The target is the protease inhibitor Inh from Sphingomonas.

Target sequence: MMRARVMAIASVTAILAVQAATGQSGADVTAFAGHWQVAGVAVGDGGVQALADNDPSFMGKRLTFSRARLAWDRPQATHDACSNPQFMRVDKPAPAELRAQLRKLGMPRPTTFAIKCRSGNWGPADNPVVFRGAGGVLALPWYDGGMLKLVRR

Starting nanobody, numbered sequentially: QGQLVESGGGLVQPGGSLRLSCADAGDKFSKSAAAWYRQAPGKERELVARIAYDGTTYYADFVKGRFTISRDNAKSTLYLQMNSLKPEDTAMYYCARRSPPSEGEGSKTYWGQGTRVTVSA

Modelled complex:
């Protein structure tokens, strides 16, 4: 008579395990989705320096990231927008020059994510990336050798 | 690959004008900062003017008002219009641009070979 009660408990456990598996890709989008503001600019080394560290042309500008797109809140000269972005973790260290800029921004050991757009462009590179640091801070390589520090608003 | 080729230099009298050109065969010309530098004999290379990816221009104090930097993205060409030339403008003029960073390396600066400008009576 005691063995019939044990089979009912096992059925409930199996149902709960199935529900836990559905959030994996939503968590990646949730890590990036939101309203962001430029809180820092770090410029890499080089001959043509069209930006300065904490350049006022970027400081305080806002971006909105969602499952549907990555975009600046106000129009930019290049009209960058990324439709239906996918974020894929990259298990390689950032290039040496980018690591120097990341250190300037207080992000010496970030996680790198490649960005794949269904359509549109996102920044100057053919293969755009974003760096994620402690506390959910982002760093975004941008035009003219600039690296943009993004904080949630 | 970016290869930068300057042209338009030469001998000109004080008060004269020249237009320098810099042809860029590389990708992403319109998405890169570009600049003109000059180097007179015995001096260090110095910035003359630059243009940002968004078209914003900057000029060194000594050339402001006399020179105009511009570019034609359809032709991948950078220009420097030089007016009211003075003997002290005599120098080798170089164009330069910054490449976008790539997955495997940071942003690089590419330089041309230079074009000579001589301002002499």
């Amino acid at each position: 008579m005691m063995r019939a009660r044990v089979m009912a408990i096992a059925s409930v456990t199996a149902i709960l395990a199935v529900q836990a598996a559905t959030g994996q890709s939503g968590a990646d989008v949730t890590a990036f989705a939101g309203h962001w503001q430029v809180a820092g600019v770090a410029v890499g080394d080089g001959g043509v320096q069209a930006l300065a560290d904490n350049d006022p042309s970027f400081m305080g500008k806002r971006l909105t990231f969602s499952r549907a797109r990555l975009a600046w809140d106000r129009p930019q000269a290049t009209h960058d927008a990324c439709s239906n972005p996918q974020f894929m973790r990259v298990d390689k260290p950032a290039p040496a020059e980018l690591r120097a800029q990341l250190r300037k921004l207080g992000m010496p050991r970030p996680t790198t994510f490649a960005i794949k757009c269904r359509s549109g462009n996102w920044g100057p590179a053919d293969n755009p990336v974003v760096f994620r640091g402690a506390g959910g801070v982002l760093a975004l390589p941008w035009y003219d050798g600039g690296m943009l520090k993004l904080v949630r608003r | 690959q970016g290869q930068l080729v300057e042209s338009g230099g030469g001998l000109v009298q004080p008060g004269g004008s020249l237009r320098l050109s810099c042809a860029d065969a590389g990708d992403k010309f319109s998405k890169s900062a570009a600049a003109w530098y000059r180097q007179a004999p015995g001096k260090e290379r110095e910035l003359v003017a630059r243009i940002a990816y968004d078209g914003t221009t900057y000029y060194a104090d000594f050339v402001k008002g006399r020179f105009t930097i511009s570019r034609d993205n359809a032709k991948s060409t950078l220009y420097l219009q030089m007016n009211s030339l003075k003997p002290e403008d005599t120098a080798m003029y170089y164009c330069a641009r910054r490449s976008p960073p790539s997955e495997g390396e940071g942003s690089k600066t590419y330089w041309g070979q230079g074009t000579r400008v001589t301002v002499s009576a």

All structures and binding outcomes here are computed predictions, with no measurements behind them.

Problem: Binder Glu103, in CDR3, only grazes target Pro95. Is predicted binding up, down or flat after Glu103 to Phe?

Solution: Flat, so the starting design remains the incumbent. The ring lies against a largely nonpolar target patch including Val90, Pro93, Val129 and Phe131, yet these contacts bring no clear gain.

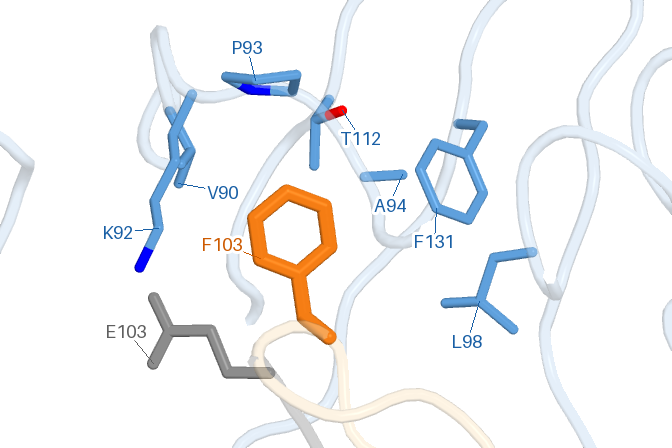
Glu103 to Phe, with the old side chain gray, the new one orange, and target residues including Val90, Pro93 and Phe131 blue. Here and below, any dashes link polar atoms that lie close in one sampled model; the discussion ignores those that don't recur across predictions.

Problem: Binder Ser32 (CDR1) and Glu105 (CDR3) lightly touch target Asp144 and Pro95, respectively. How does Ser32 to Arg with Glu105 to Arg alter the modelled interaction?

Solution: It is greatly diminished. No reliable binding arrangement emerges, so contacts cannot explain the loss or assign it to either arginine.

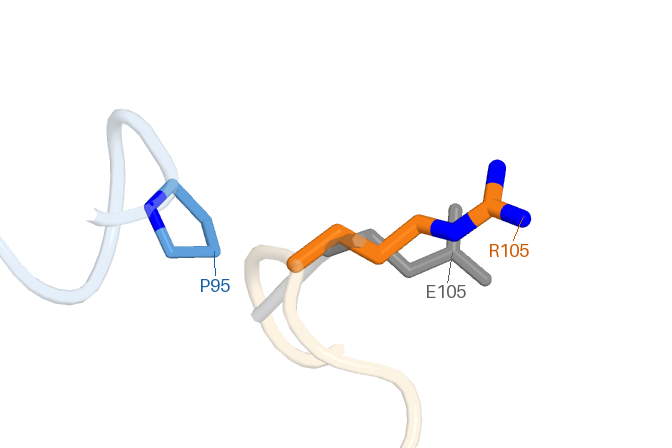
Glu105 to Arg near target Pro95, with the variant laid onto the incumbent's pose.

Problem: Binder Thr109, in CDR3, hydrogen-bonds to the backbone of target Gly47. Does Thr109 to Arg hurt or help predicted binding?

Solution: It hurts badly, and the binder cannot be placed with confidence. A long, charged side chain probably fits poorly against this glycine-rich target loop.

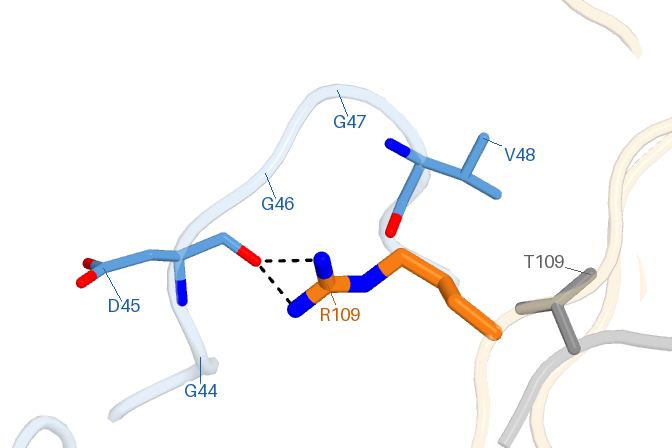
Thr109 to Arg beside the target loop from Gly44 to Val48.

Problem: Binder Tyr53, in CDR2, rests against target Thr78, Tyr143 and Asp144, its backbone hydrogen-bonding to Asp144. What happens to predicted binding with Tyr53 to His?

Solution: It improves, and this variant becomes the incumbent. Histidine keeps those contacts and adds a side-chain hydrogen bond to Asp144, although binder Tyr37 loses its bond to target Gly47. A smaller residue may fit this spot more easily.

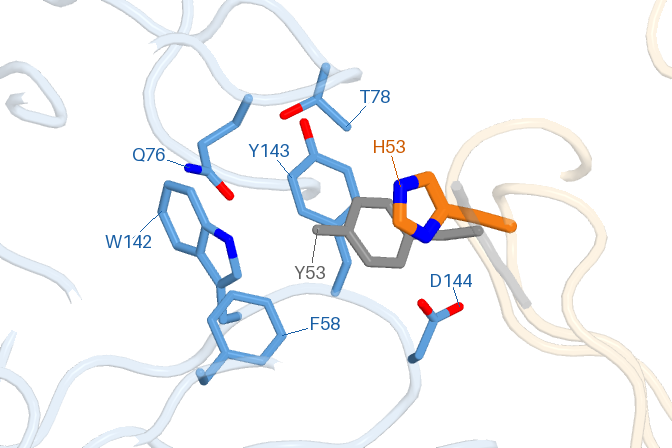
Tyr53 to His among target Thr78, Tyr143 and Asp144.

Problem: Binder Thr109 now only brushes target Gly47 and Val48. What does Thr109 to Pro do to predicted binding?

Solution: Nothing notable, and the incumbent stays. Proline settles against Val48 while binder Ala35 loses contact with it, plausibly an even trade.

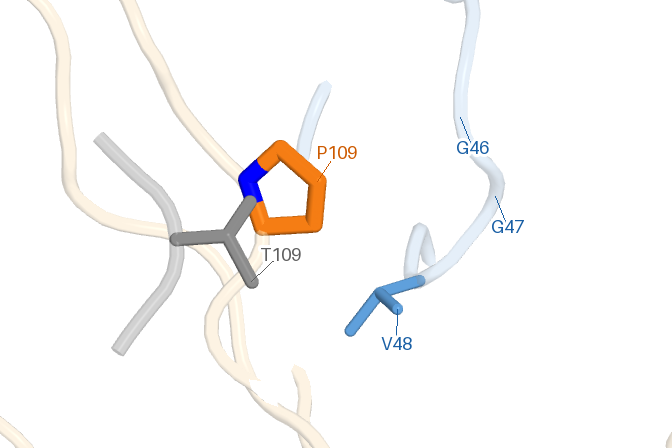
Thr109 to Pro beside target Gly46, Gly47 and Val48.

Problem: In CDR3, binder Pro100 sits against target Pro124 and Ala125, and the backbone of binder Ser107 hydrogen-bonds to target Glu97. Is computed binding up, down or flat after Pro100 to Val with Ser107 to Tyr?

Solution: Down. Valine keeps proline's partners and tyrosine reaches target Leu98, Gln101, Gly145 and Gly146. Losing the Glu97 bond and binder Glu103's contact with target Ala114 may outweigh this, but neither substitution is isolated.

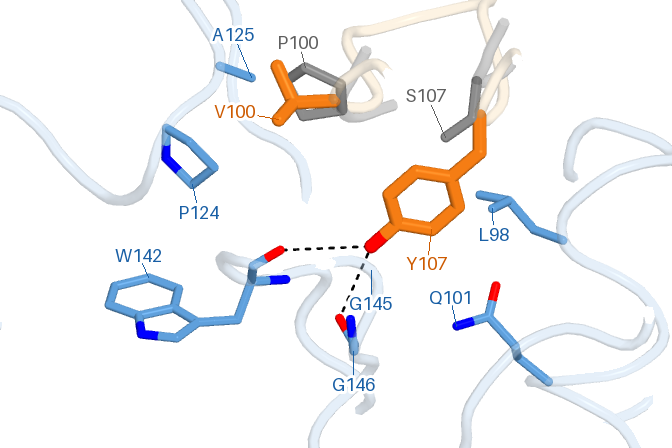
Pro100 to Val and Ser107 to Tyr with target Leu98, Gln101, Pro124 and Ala125.

Problem: Binder Ser32 grazes target Asp144, and binder Ser102, in CDR3, leans on target Asn127. How does Ser32 to Asp with Ser102 to Gly alter the modelled interaction?

Solution: It is enhanced, and both substitutions carry forward. Asp32 hydrogen-bonds to the backbone of Asp144, Gly102 makes little contact, and binder Tyr37 regains its bond to target Gly47. The added bonds may outweigh repulsion between the aspartates, though glycine could also contribute.

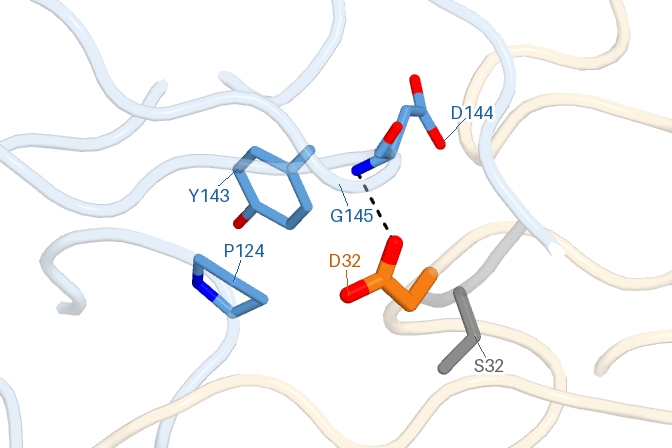
Ser32 to Asp near target Tyr143, Asp144 and Gly145.

Problem: Binder Asp32 bonds to the backbone of target Asp144, while binder Glu105 skims target Pro95. Does Asp32 to Ser with Glu105 to Lys hurt or help predicted binding?

Solution: It hurts greatly. Serine gives up the bond, lysine scarcely reaches target Glu97, and binder Tyr37 loses its hold on target Gly47. The lost bonds are a likely cause.

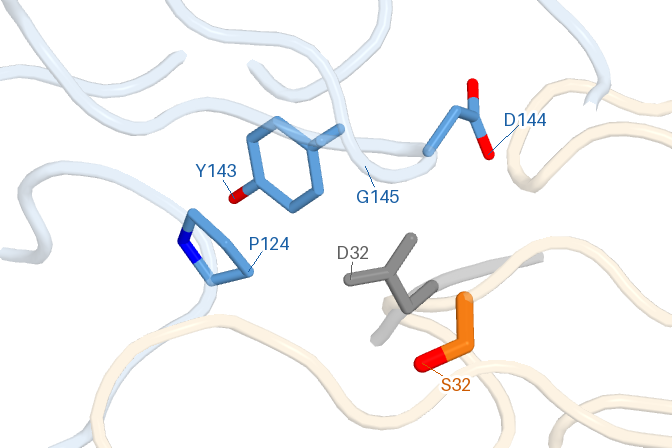
Asp32 to Ser near target Pro124, Tyr143 and Asp144.

Problem: Binder Asp32 bonds to target Asp144, and binder Gly102 hardly meets target Ala125, Asn127 and Val129. What happens to predicted binding with Asp32 to Ser and Gly102 to Thr?

Solution: It gets much weaker. Serine again loses the bond, and threonine only grazes target Pro95. Both reversions suggest that Asp32 matters, though each comes with another substitution.

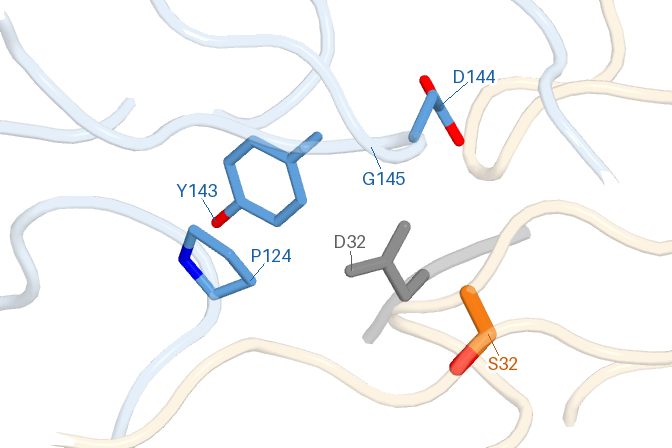
Asp32 to Ser beside target Tyr143, Asp144 and Gly145.

Problem: Binder His53 contacts target Thr78, Tyr143 and Asp144, while binder Gly102 makes only faint contact around target Asn127. What does His53 to Val with Gly102 to Ala do to predicted binding?

Solution: It strengthens it, giving a new incumbent. Valine keeps the packing and the backbone bond to Asp144 without histidine's side-chain bond, and alanine rests on Asn127. Compact side chains seem to suit both sites, but their contributions cannot be separated.

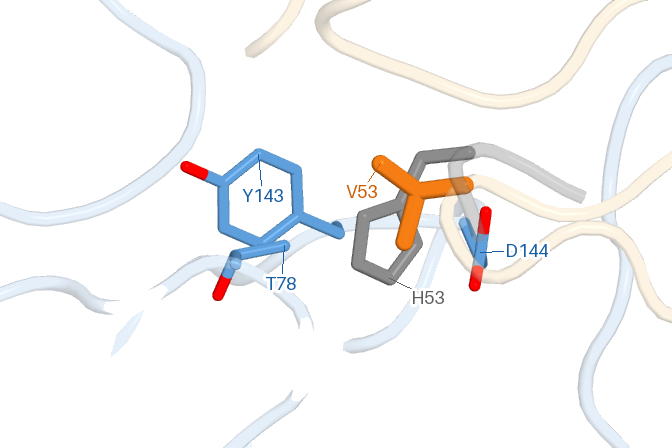
His53 to Val among target Thr78, Tyr143 and Asp144.

Problem: Binder Pro100 lies against target Pro124 and Ala125. Is predicted binding up, down or flat after Pro100 to Val alone?

Solution: Far down. Valine touches the same residues, but binder Pro101 loses its packing with target Leu98, as does binder Tyr37 with target Gly47. Proline's rigid ring probably holds CDR3 in shape.

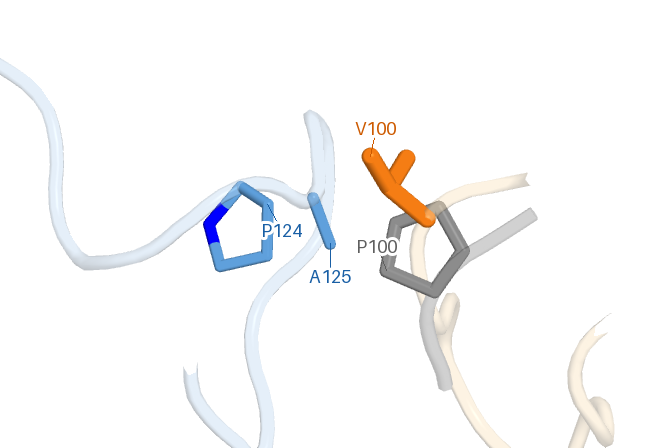
Pro100 to Val against target Pro124 and Ala125.

Problem: Binder Ala52 (CDR2) brushes target Ala50 and Asp144, and binder Gly104 (CDR3) brushes target Pro95. How does Ala52 to Arg with Gly104 to Glu alter the modelled interaction?

Solution: It is diminished, despite salt bridges from arginine to target Asp55 and from glutamate to target Lys92. Packing is lost at target Val48, Leu98 and Ala125, suggesting that the larger residues disturb the existing fit.

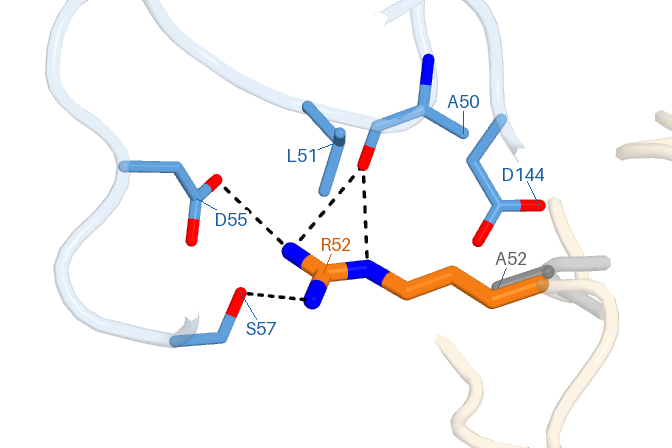
Ala52 to Arg with target Ala50, Asp55 and Ser57.

Problem: Binder Glu103 now touches target Val90 and Ala114, forms a salt bridge with Lys116 and shares a backbone hydrogen bond with Asn127. Binder Thr109 bonds to target Gly46's backbone. Does Glu103 to Phe with Thr109 to Asp hurt or help predicted binding?

Solution: It hurts severely. The complex is too uncertain for contacts to explain why.

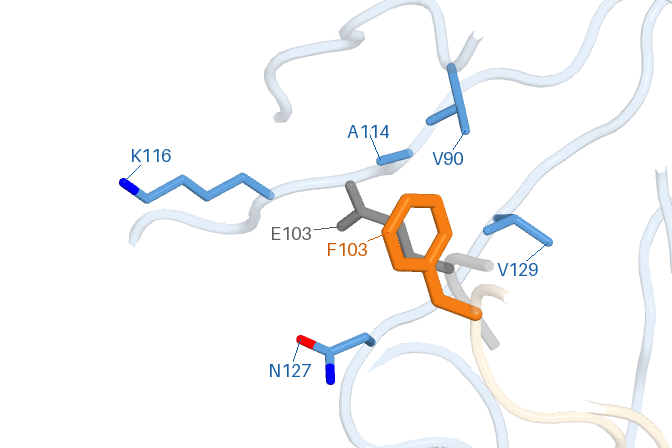
Glu103 to Phe with target Val90, Lys116 and Asn127.

Problem: Binder Glu103 pairs with target Lys116, and binder Gly104 skims target Pro95. What happens to computed binding with Glu103 to Phe and Gly104 to Glu?

Solution: It gets much weaker. Phenylalanine covers the patch around target Val90 and Glu104 pairs with target Lys92, but the Lys116 bridge goes, as does binder Asp32's bond to target Asp144. The new contacts apparently cannot replace these.

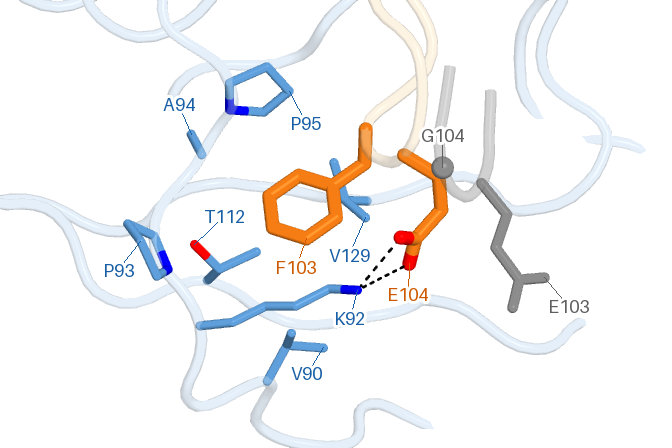
Glu103 to Phe and Gly104 to Glu near target Val90, Lys92 and Pro95, with the old binder laid onto the new pose.

Problem: Binder Gly104 grazes target Pro95, and binder Thr109 bonds to target Gly46. What does Gly104 to Glu with Thr109 to Asp do to predicted binding?

Solution: It weakens it sharply, leaving no trustworthy arrangement. Every variant with a charge at binder position 109 shares this result, which suggests that the neighboring target loop disfavors charge, though aspartate is never tested alone.

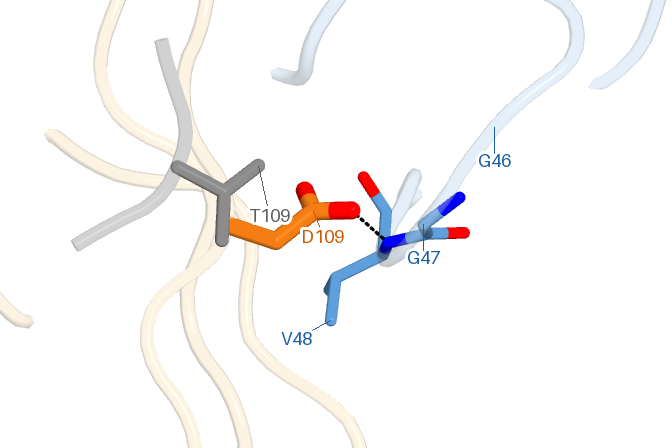
Thr109 to Asp beside target Gly46, Gly47 and Val48.

Problem: Binder Ala52 lightly touches target Ala50 and Asp144. Binder Arg98, in CDR3, bonds to target Trp142's backbone and rests on target Gly145. Is predicted binding up, down or flat after Ala52 to Asn with Arg98 to Tyr?

Solution: Far down. Asparagine meets Asp144 and tyrosine meets target Val48 and Gly145, but the Trp142 bond disappears and binder Ala33 loses contact with Val48. Removing arginine may be the cost, though asparagine cannot be ruled out.

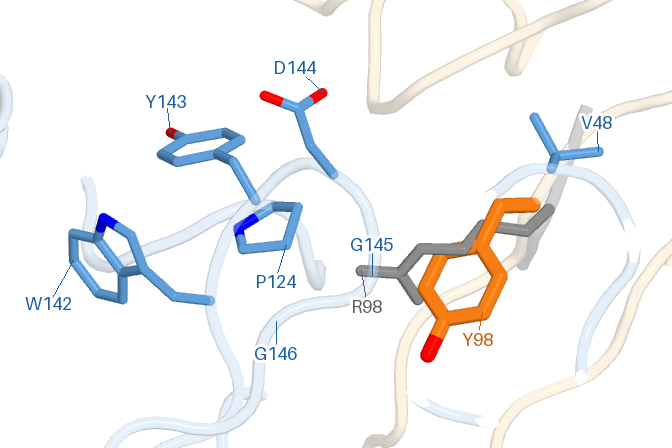
Arg98 to Tyr among target Val48, Trp142 and Gly145.

Problem: Binder Glu103 engages target Val90, Ala114, Lys116 and Asn127. How does Glu103 to Phe alone alter the modelled interaction?

Solution: It is diminished. Phenylalanine retains only Val90, and binder Ala33 and Tyr37 lose hydrogen bonds to the target. The same substitution is neutral in the starting design, probably because glutamate there has almost no contacts to lose.

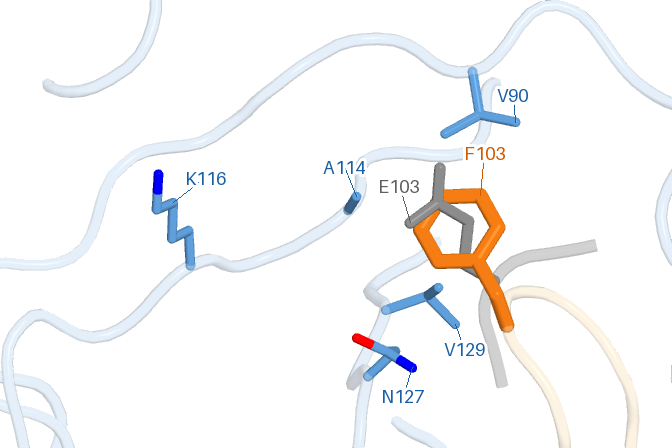
Glu103 to Phe with target Val90, Ala114 and Lys116.

Problem: Binder Glu103 pairs with target Lys116, while binder Gly106, in CDR3, skims target Pro95, Glu97 and Leu98. Does Glu103 to Tyr with Gly106 to Glu hurt or help predicted binding?

Solution: It hurts greatly. Tyrosine contacts target Val90, Lys92 and Val129 but forfeits the salt bridge. Glu106 bonds to target Ala96's backbone close to the like-charged Glu97, and binder Asp32 loses its bond to target Asp144. Both repulsion and lost bonds may contribute.

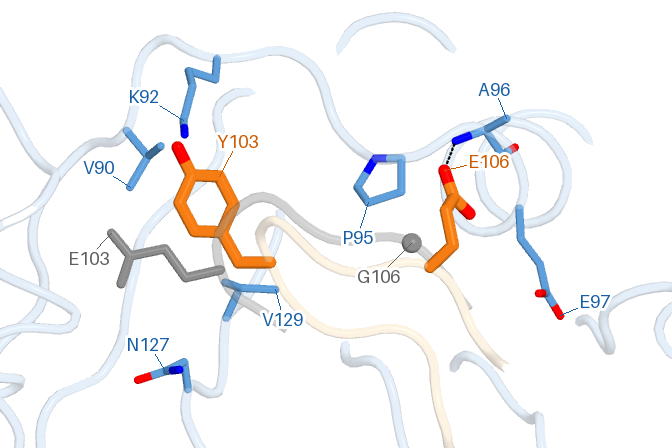
Glu103 to Tyr and Gly106 to Glu with target Val90, Ala96 and Glu97.

The best design overall carries Ser32 to Asp, Tyr53 to Val and Ser102 to Ala. It is predicted to bind far better than the starting design, with moderate confidence in its modelled interface.

Final sequence: QGQLVESGGGLVQPGGSLRLSCADAGDKFSKDAAAWYRQAPGKERELVARIAVDGTTYYADFVKGRFTISRDNAKSTLYLQMNSLKPEDTAMYYCARRSPPAEGEGSKTYWGQGTRVTVSA

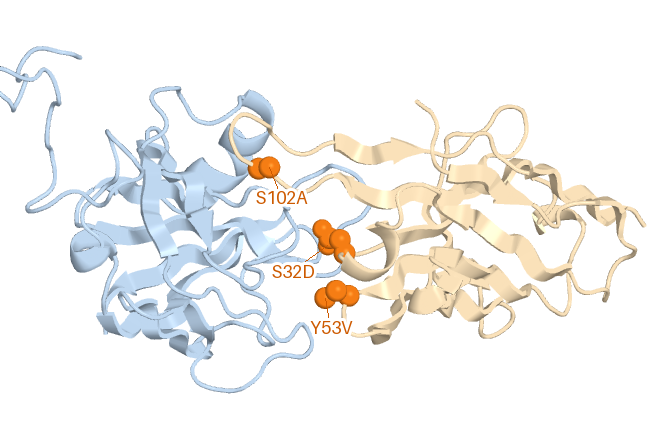
The final complex, with the target pale blue, the binder pale orange and the substituted side chains as orange spheres.

The predictions favor a binder that holds the target stretch from Trp142 to Gly145. Binder Asp32 and Arg98 hydrogen-bond to its backbone, while Ala33 and a compact residue at 53, such as valine, pack against it. Binder Tyr37, Arg50 and Thr109 supply hydrogen bonds to the target loop from Gly46 to Gln49, and binder Lys28 and Lys31 pair with target Asp126. In CDR3, the favored pattern is rigid prolines at 100 and 101, a small residue at 102, and glutamate at 103 facing target Lys116.

The predictions argue against charge at binder position 109, replacing Pro100, and trading an engaged Glu103 for an aromatic ring. Less certainly, because the evidence comes from paired substitutions, they disfavor positive charge at 105 and larger residues at 52, 104 and 106. Extra contacts tend not to pay when they cost established ones.